# Designing an antibody Fv against FAD-binding protein C1783.01

The target is the uncharacterized FAD-binding protein C1783.01 of Schizosaccharomyces pombe.

Target sequence: YGIFAAPILDVRVLTNPGAVKRTYNLCLDISKYPLLEGKDWKIGGSFGIMPPNSDAEVLHLAHLLKIPQHELYVTKVLRTNGGRWPTIWGEDKPRCLYTSLYHIFKWCSDFISKPPTKSLIRLLAEHTLNPVEKSVLLALSDFRQDESYCRICTQSCVTLPDILEAFPSCHPPVDHLISALPQLMPRWYSISNDPSLANKRLEMAFTVQEYHSPNGQSRTGICTGFLEDLALAFLKARHDGSLANKKFTVPMFRGVQQNPFAK

Starting VH and VL, each numbered sequentially: VH: EVQLVQSGAEVKKPGESLRISCKGSGYTFTEYYMHWVRQAPGQGLEWMGGISPNSGGTGYNQKFKGRVTISADKSISTAYLQWSSLKASDTAMYYCARSYILGYEQSWFDPWGQGTLVTVSS VL: AIQLTQSPSSLSASVGDRVTITCSATQSLSYMHWYLQKPGQSPQLLIYLGSDRASGVPDRFSGSGSGTDFTLKISRVEAEDVGVYYCMQSLQYPWTFGQGTKVEIK

Here is the predicted structure of the unmutated complex.
């Protein structure tokens, strides 16, 4: 079961005047969703969205890793050992992937939504040339105590790019980094309309998730930020009269778990 | 042509109630927010609050919350600003304004109504 | 609430002069919106989203700026440009205006 690029049919701003949080409704065209085994959409069902990292975040990471922009898009052969990455679709067998570093950072690697693990920080320390920087990274990765890691990484919402900026002598091999990064996971949403109706439309609502970086910059959650960017671009195109010349899609897939109340 | 036409000038006494109106035409009324903006004599512009005509959801500047009520009747494409008990300090010009709602930082007023002068004096 | 402070509060210009109006915010913004209220009239949109001119606004009007400092410029002022100019932010409710800049033409 592949990811379906669902066209956006409509966007409605649900945010009332004076509200602190931003909320939207998306209407998606699921008329061409490939249904295997004759199954249909279920009442009370869910669906997943595969949010990409933004191009700005991918290019920023590539800059910090000193990857030349032309090498970012070169097709590489990667061998998987099976397991989770890139096995979103339940694939557990080793295979070769023919892809680019851009595609891996864009769609496969989660370097934004979670603080780096202690294991990842140890990898970074092992490839850090400055002795002072290395000693700090070793202390953060120390399994015998959590106080520094929790205070600096977890509570301050630190990301891999934040560490690479703070530790400029850190030059991890990209192959090792890709193996150590967690996989981007889907985000799950409830269907807000009755999909058993013959209109073949799926409606969902979302609220933008916000948090602050260590230097106080406002950041959005990967999925709700991605959805907001699409929603704003759709609304602008509708306002400008250019909507017919543009294509807005959400990468989504149907949930595999059955509603426990559907018999 | 998109137009906002407001009700006529009002002269009232303190303690009286008042409802002024703003009728939109030339556009789909429920697709935009409607706002009220106050201008006291010789002073600048203050956002009072707004309404989503489709949902009826409202928001108010804290300065005016509890002093005015904003409502809309989407069947006649009309928004209202209402006081239950006017004060002399409510003497001002009141404008309705339609907002383009595109999201974060991407809202502005276009067009504005012609204004309704409310004079409250003994 | 985000406070907007305009400078100058008033000015007098001759036809053909270059006029510059500034708007300073107490918080960083991406966009500023600008309105003109001609004498006896309601406000009208001049510039939205920082630099986009509203329909029918001549190209002598331009907006620029980012962060906390924004500027409206009139490259060659005309008699019809008389009135009070207001900046406005829509980042955060309550939406707020600057105190206004009165422009008189000699």
């Amino acid at each position: 079961y592949g990811i379906f690029a669902a066209p956006i049919l409509d966007v409605r701003v649900l945010t009332n005047p004076g509200a602190v949080k931003r909320t939207y409704n998306l209407c998606l065209d699921i008329s061409k969703y490939p249904l295997l085994e004759g199954k249909d959409w279920k009442i009370g069902g869910s669906f997943g969205i595969m949010p990409p990292n933004s191009d700005a975040e991918v290019l920023h990471l590539a800059h910090l890793l000193k990857i030349p922009q032309h090498e970012l898009y070169v097709t590489k052969v990667l061998r998987t050992n099976g397991g989770r990455w890139p096995t979103i679709w339940g694939e557990d067998k080793p295979r070769c992937l023919y892809t680019s570093l851009y595609h891996i950072f864009k769609w496969c690697s989660d370097f934004i939504s979670k603080p780096p693990t202690k294991s990842l920080i140890r990898l970074l320390a092992e490839h850090t040339l400055n002795p002072v920087e290395k000693s700090v990274l070793l202390a953060l990765s120390d399994f015998r105590q959590d106080e520094s890691y929790c205070r600096i990484c977890t509570q301050s919402c630190v990301t891999l790019p934040d560490i690479l900026e703070a530790f400029p002598s850190c030059h991890p091999p990209v192959d090792h980094l890709i193996s150590a990064l967690p996989q981007l996971m889907p985000r799950w949403y409830s269907i807000s309309n009755d999909p058993s109706l013959a209109n073949k439309r799926l409606e969902m609502a979302f609220t933008v998730q916000e948090y602050h970086s260590p230097n106080g910059q406002s950041r959005t959650g990967i999925c709700t930020g991605f959805l907001e960017d699409l929603a704003l671009a759709f609304l602008k195109a509708r306002h400008d009269g250019s909507l017919a010349n543009k294509k807005f899609t959400v990468p989504m897939f149907r949930g595999v778990q059955q509603n426990p109340f559907a018999k | 042509e998109v137009q906002l036409v407001q009700s006529g000038a009002e002269v009232k006494k303190p303690g009286e109630s008042l409802r002024i109106s703003c009728k939109g035409s030339g556009y789909t009324f429920t697709e935009y927010y409607m706002h009220w903006v106050r201008q006291a004599p010789g002073q600048g512009l203050e956002w009072m609050g707004g309404i989503s005509p489709n949902s009826g959801g409202t928001g108010y500047n804290q300065k005016f919350k509890g002093r005015v009520t904003i409502s809309a009747d989407k069947s006649i494409s009309t928004a209202y600003l209402q006081w239950s008990s006017l004060k002399a300090s409510d003497t001002a010009m009141y404008y309705c304004a339609r907002s383009y709602i595109l999201g974060y930082e991407q809202s502005w007023f276009d067009p504005w109504g012609q204004g309704t002068l409310v004079t409250v004096s003994s | 609430a985000i406070q907007l402070t305009q400078s100058p509060s008033s000015l007098s210009a001759s036809v053909g002069d270059r006029v510059t109006i500034t708007c300073s915010a107490t918080q960083s913004l991406s966009y500023m919106h600008w309105y003109l209220q001609k004498p006896g009239q309601s406000p009208q949109l001049l510039i939205y989203l920082g630099s986009d001119r509203a329909s029918g606004v001549p190209d002598r009007f331009s907006g620029s700026g980012s962060g906390t400092d924004f500027t409206l410029k009139i490259s060659r002022v005309e008699a019809e440009d008389v009135g009070v100019y207001y900046c406005m932010q829509s980042l955060q409710y309550p939406w707020t205006f600057g105190q206004g800049t009165k422009v008189e033409i000699k």

Every structure and every effect on binding here is computed rather than measured, so treat each as a plausible guess.

## The VH CDR3 loop and its neighbours

Do VH I101D and Q106E together strengthen or weaken the predicted complex? They do neither. The starting design has no reliable placement on the target, and two acidic side chains do not give it one. The start remains the working design.

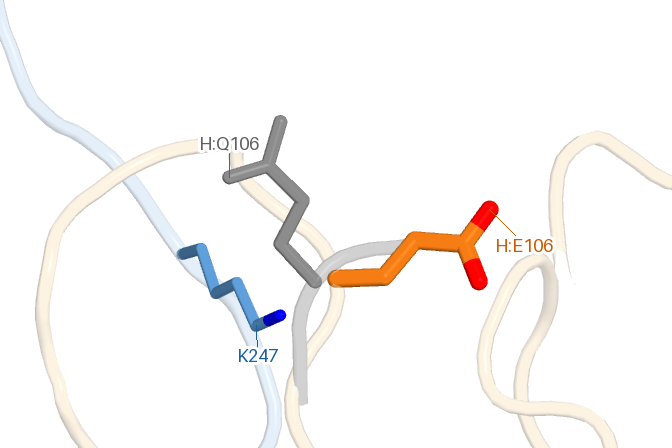
VH Q106E near target K247, with the old binder laid onto the new pose, the old side chain gray, the new one orange and the target blue. Here and below, any dashes link polar atoms that lie close in one sampled model; the text counts only contacts that most of the models share.

Is VH I101M predicted to improve on the working design? No, it is equally poor. Replacing a branched hydrophobic side chain with a flexible one still leaves no trustworthy contacts to interpret.

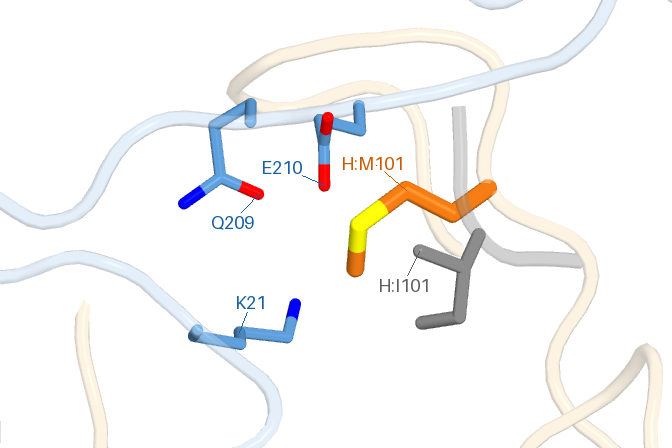
VH I101M near target K21, Q209 and E210, with the old binder overlaid on the new pose.

Is VH I101Y neutral for predicted binding? No, it is highly beneficial, and it enters the working design. The Fv now settles on the target, where VH Y101 rests against target V13 and Y24 and hydrogen-bonds to the latter. A ring with a polar tip plausibly suits this partly greasy, partly polar patch.

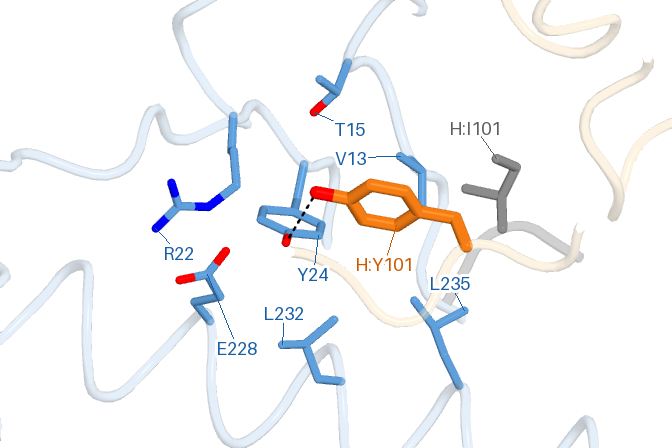
VH I101Y among target V13, T15, R22, Y24, E228, L232 and L235.

Would I regret ordering VH G50I with Y100N? Probably; predicted binding gets far worse. In the working design, VH G50 grazes target P17, while VH Y100 lies against target L235 and H239 and hydrogen-bonds to target R238 and the L235 backbone. The variant loses its defined placement. Crowding near the proline or loss of the ring could be responsible.

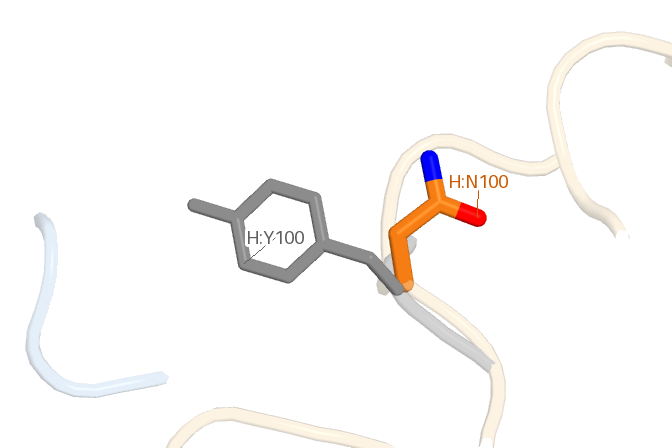
VH Y100N, with the old binder overlaid on the new pose.

Do VH Y100W and Y101D strengthen or weaken the modelled complex? They weaken it greatly. Both tyrosines go, one from the target helix around L235 and one from target V13 and Y24, and no dependable arrangement replaces their contacts. The working design keeps both.

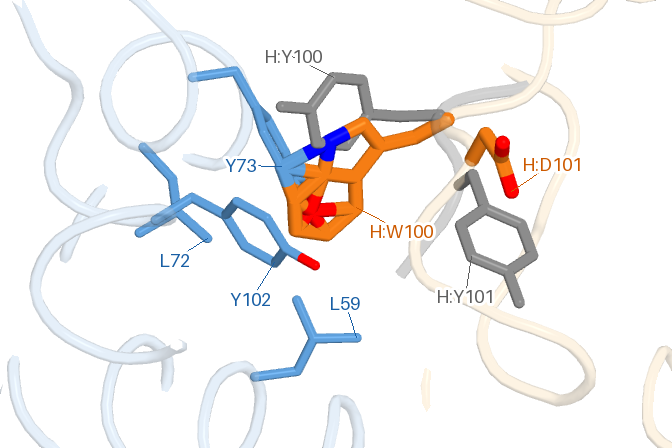
VH Y100W and Y101D near target L59, L72, Y73 and Y102, with the old binder overlaid on the new pose.

Is the variant with VH Y100H, Y101D and S107N predicted to be an improvement? No, it is roughly equal, and is set aside. VH H100 only brushes target H239, VH D101 contacts target V13 but not Y24, and VH position 107 makes no lasting contact either way.

The Fv shifts: VH E31 loses its salt bridge to target R238, and VH L102 moves from target K236 to H239. VH Y104 gains contact with target E228 and a hydrogen bond from its own backbone to target Y24. Gains and losses seem to cancel.

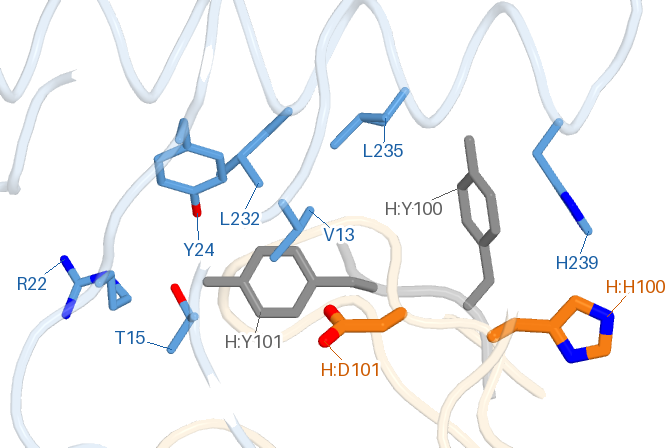
VH Y101D and Y100H among target V13, Y24, L235 and H239.

Are VH Y100H and Y101N neutral for predicted binding? No, they bring a large benefit, and both are carried forward. The tyrosines' packing and hydrogen bonds give way to light touches on target H239 and V13, respectively. Again the Fv shifts, VH E31 leaves target R238, VH L102 trades target K236 for H239, and the VH Y104 backbone bonds to target Y24. This time VH Y104 gains contact with target L232.

This variant differs from the preceding one only in having asparagine at VH 101 and serine at VH 107. Their similar contacts do not readily explain the gap.

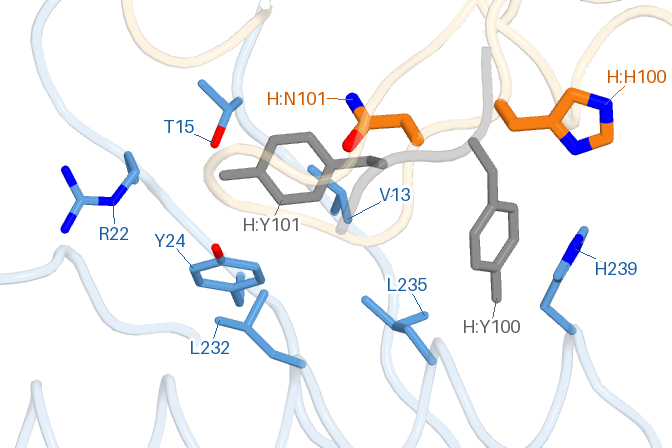
VH Y101N and Y100H among target V13, Y24, L232 and H239.

Would I regret ordering VH G50A, I51L, N101I and Q106W together? Probably; binding is expected to be far worse. Beforehand, VH G50 and I51 skim target P17, VH N101 skims target V13, and VH Q106 sits against target L232. Afterwards, the Fv cannot be placed with any certainty. Added bulk may not fit, but no single change can be blamed.

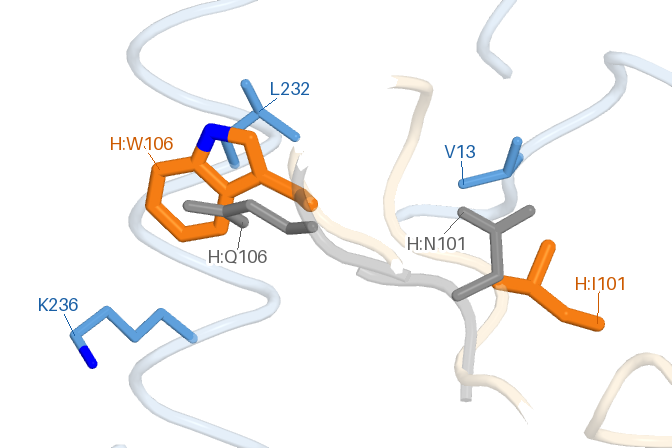
VH Q106W and N101I near target V13, L232 and K236.

## VH CDR3, the VL loops and the framework

Do VH N101D, Y104R and S107N, with VL Q27R and L91Y, strengthen or weaken the predicted complex? They strengthen it, and all five join the working design. VH R104 keeps the tyrosine's contacts with target R22 and L232 and its backbone bond to target Y24, and adds packing and a salt bridge with target E228. Arginine's long stem and charged tip may suit this spot, despite the positive target R22 nearby.

VH D101 sits more firmly on target V13, while VH N107 stays out of steady contact. VL R27 newly grazes target S218, as VL Y91 does target R22 and E210. Elsewhere, VH Q106 gains a hydrogen bond to the target L232 backbone and VL Y48 loses one to target H239. Credit belongs to the set.

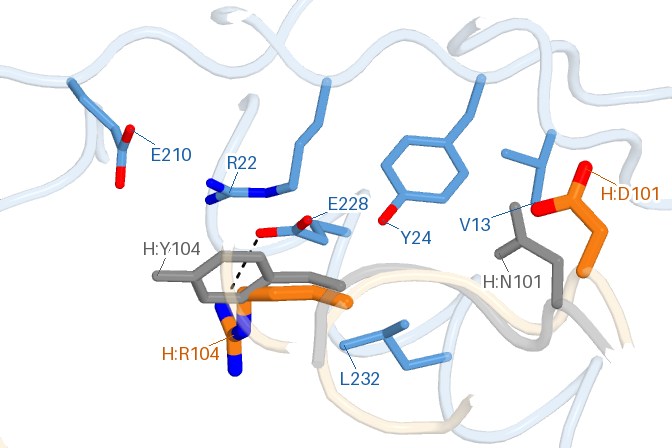
VH Y104R and N101D among target V13, R22, Y24, E210, E228 and L232.

Is VH S99T with VL R27Q predicted to improve on the working design? No, it is a long step backward. VH S99 has no lasting target contact and VL R27 only brushes target S218, yet the variant has no settled position. Contacts this sparse do not explain the loss; threonine's branching might disturb the base of the loop.

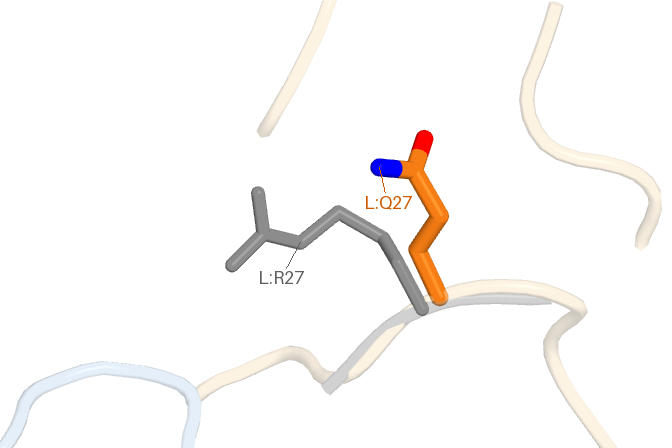
VL R27Q, with the old binder overlaid on the new pose.

Are VH Q62Y, S99A and D101N neutral for computed binding? No, they are beneficial, and all three are kept. Neither VH 62, in the framework, nor VH 99 steadily touches the target before or after, and VH N101 loosens the contact with target V13. VH H35 now meets target P17, while VH G59 loses its backbone-to-backbone hydrogen bond with that proline. The benefit may be indirect, since these contacts offer no clear reason.

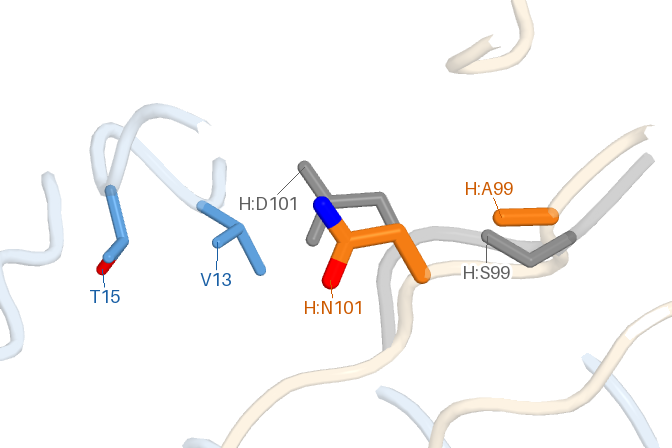
VH D101N and S99A with target V13 and T15.

Would I regret ordering VH A99S with VL S30K? Probably a little; predicted binding is slightly worse. Neither position holds a target contact before or after. At target P17, the VH G59 bond returns and the VH H35 contact goes. VH N101 closes on target V13, and VL D52 moves away from the like-charged target D240. These mixed adjustments leave the small decline unexplained.

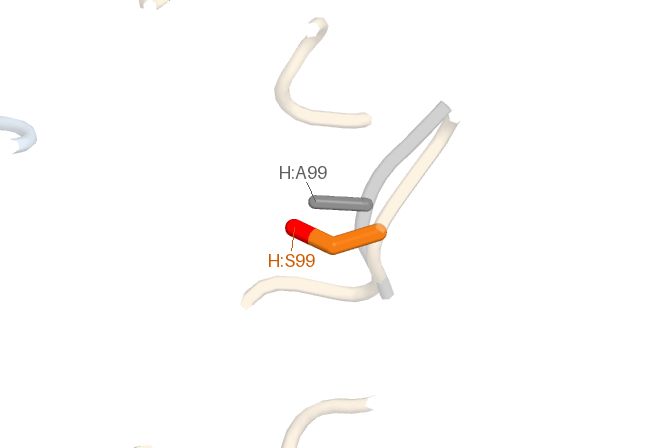
Close-up of VH A99S.

## VH CDR2 and the bases of the CDR3 loops

Does VH G59Q strengthen or weaken the modelled complex? It weakens it severely. VH G59 lies lightly against target P17 and G18, and with glutamine there the Fv no longer docks reliably. This isolated change suggests that the position needs glycine's small size or backbone freedom.

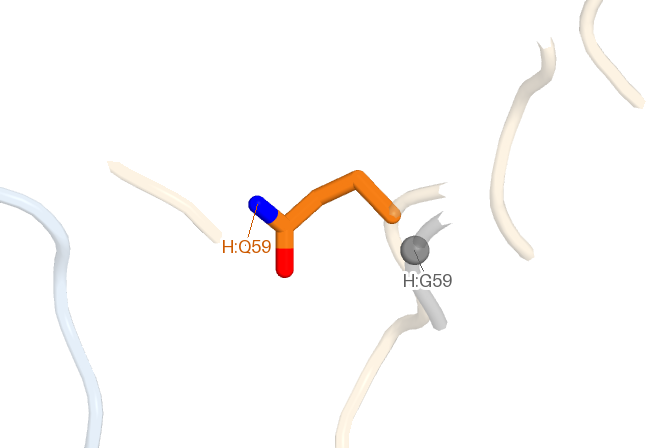
VH G59Q, with the old binder overlaid on the new pose.

Is VH G57I predicted to be an improvement? No, it is roughly equal, so glycine stays. The glycine skims target N16 and P17, whereas isoleucine presses against N16. VH Y33 also gains contact with target N16, but VH H35 leaves target P17. There appears to be room for bulk here, with no net reward.

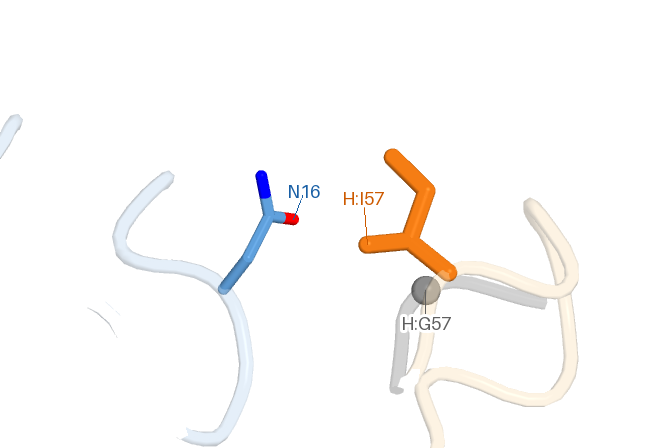
VH G57I beside target N16.

Are VH A99S and VL S90T neutral for predicted binding? Yes, and the working design stands. Neither position engages the target steadily in either form. The contacts around target P17, V13 and D240 rearrange just as in the other VH A99S variant, suggesting that the shared serine drives those movements.

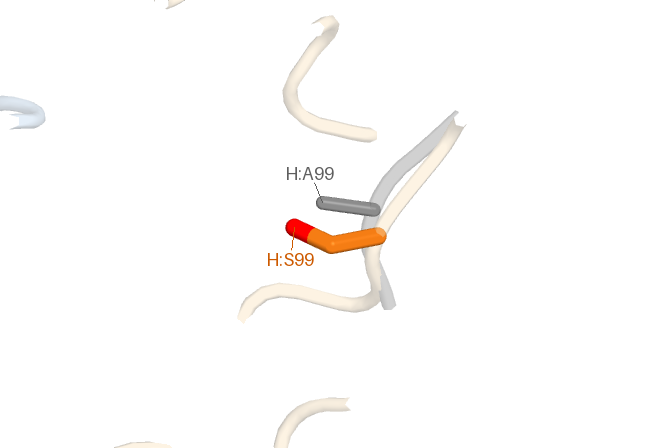
Close-up of VH A99S.

## What the predictions favor

The best design overall is the variant that introduces VH Q62Y, S99A and D101N. Relative to the start, it carries VH Q62Y, S99A, Y100H, I101N, Y104R and S107N, plus VL Q27R and L91Y. It has a well-defined modelled interface and is predicted to bind far better.

Final VH and VL: VH: EVQLVQSGAEVKKPGESLRISCKGSGYTFTEYYMHWVRQAPGQGLEWMGGISPNSGGTGYNYKFKGRVTISADKSISTAYLQWSSLKASDTAMYYCARAHNLGREQNWFDPWGQGTLVTVSS VL: AIQLTQSPSSLSASVGDRVTITCSATRSLSYMHWYLQKPGQSPQLLIYLGSDRASGVPDRFSGSGSGTDFTLKISRVEAEDVGVYYCMQSYQYPWTFGQGTKVEIK

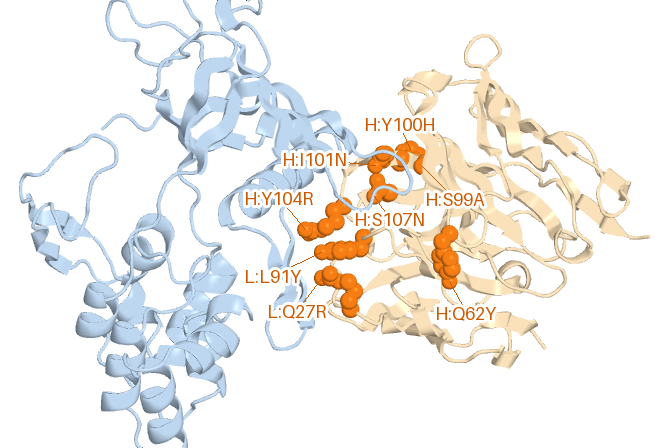
The whole final complex, with the target pale blue, the binder pale orange and side chains that differ from the start as orange spheres.

Along the target helix, the predictions favor hydrophobic packing supported by polar bonds. VH L102 covers target L235 and H239, VH W108 also meets H239, and VL L49 rests on target K236. VH Q106 lies against target L232 and bonds to its backbone. At VH 104, a long, positive side chain pairs with target E228 while the backbone bonds to target Y24.

Around the target's T15 to G18 loop, the favored design uses rings: VH Y33, VH H35 and VL Y93 surround target P17, and VH Y33 bonds to the target T15 backbone. Another ring, VL Y91, hydrogen-bonds to target E210. Many of these roles rest on modelled contacts alone, without a variant that isolates them.

At VH 100 and 101, the predictions favor histidine and asparagine as a pair, even though two tyrosines touch the target more directly. They favor keeping glycine at VH 59 and avoiding glutamine there. Side chains at VH 50, threonine at VH 99, asparagine or tryptophan at VH 100 and tryptophan at VH 106 also merit caution, though each fares badly only in variants that carry other changes too.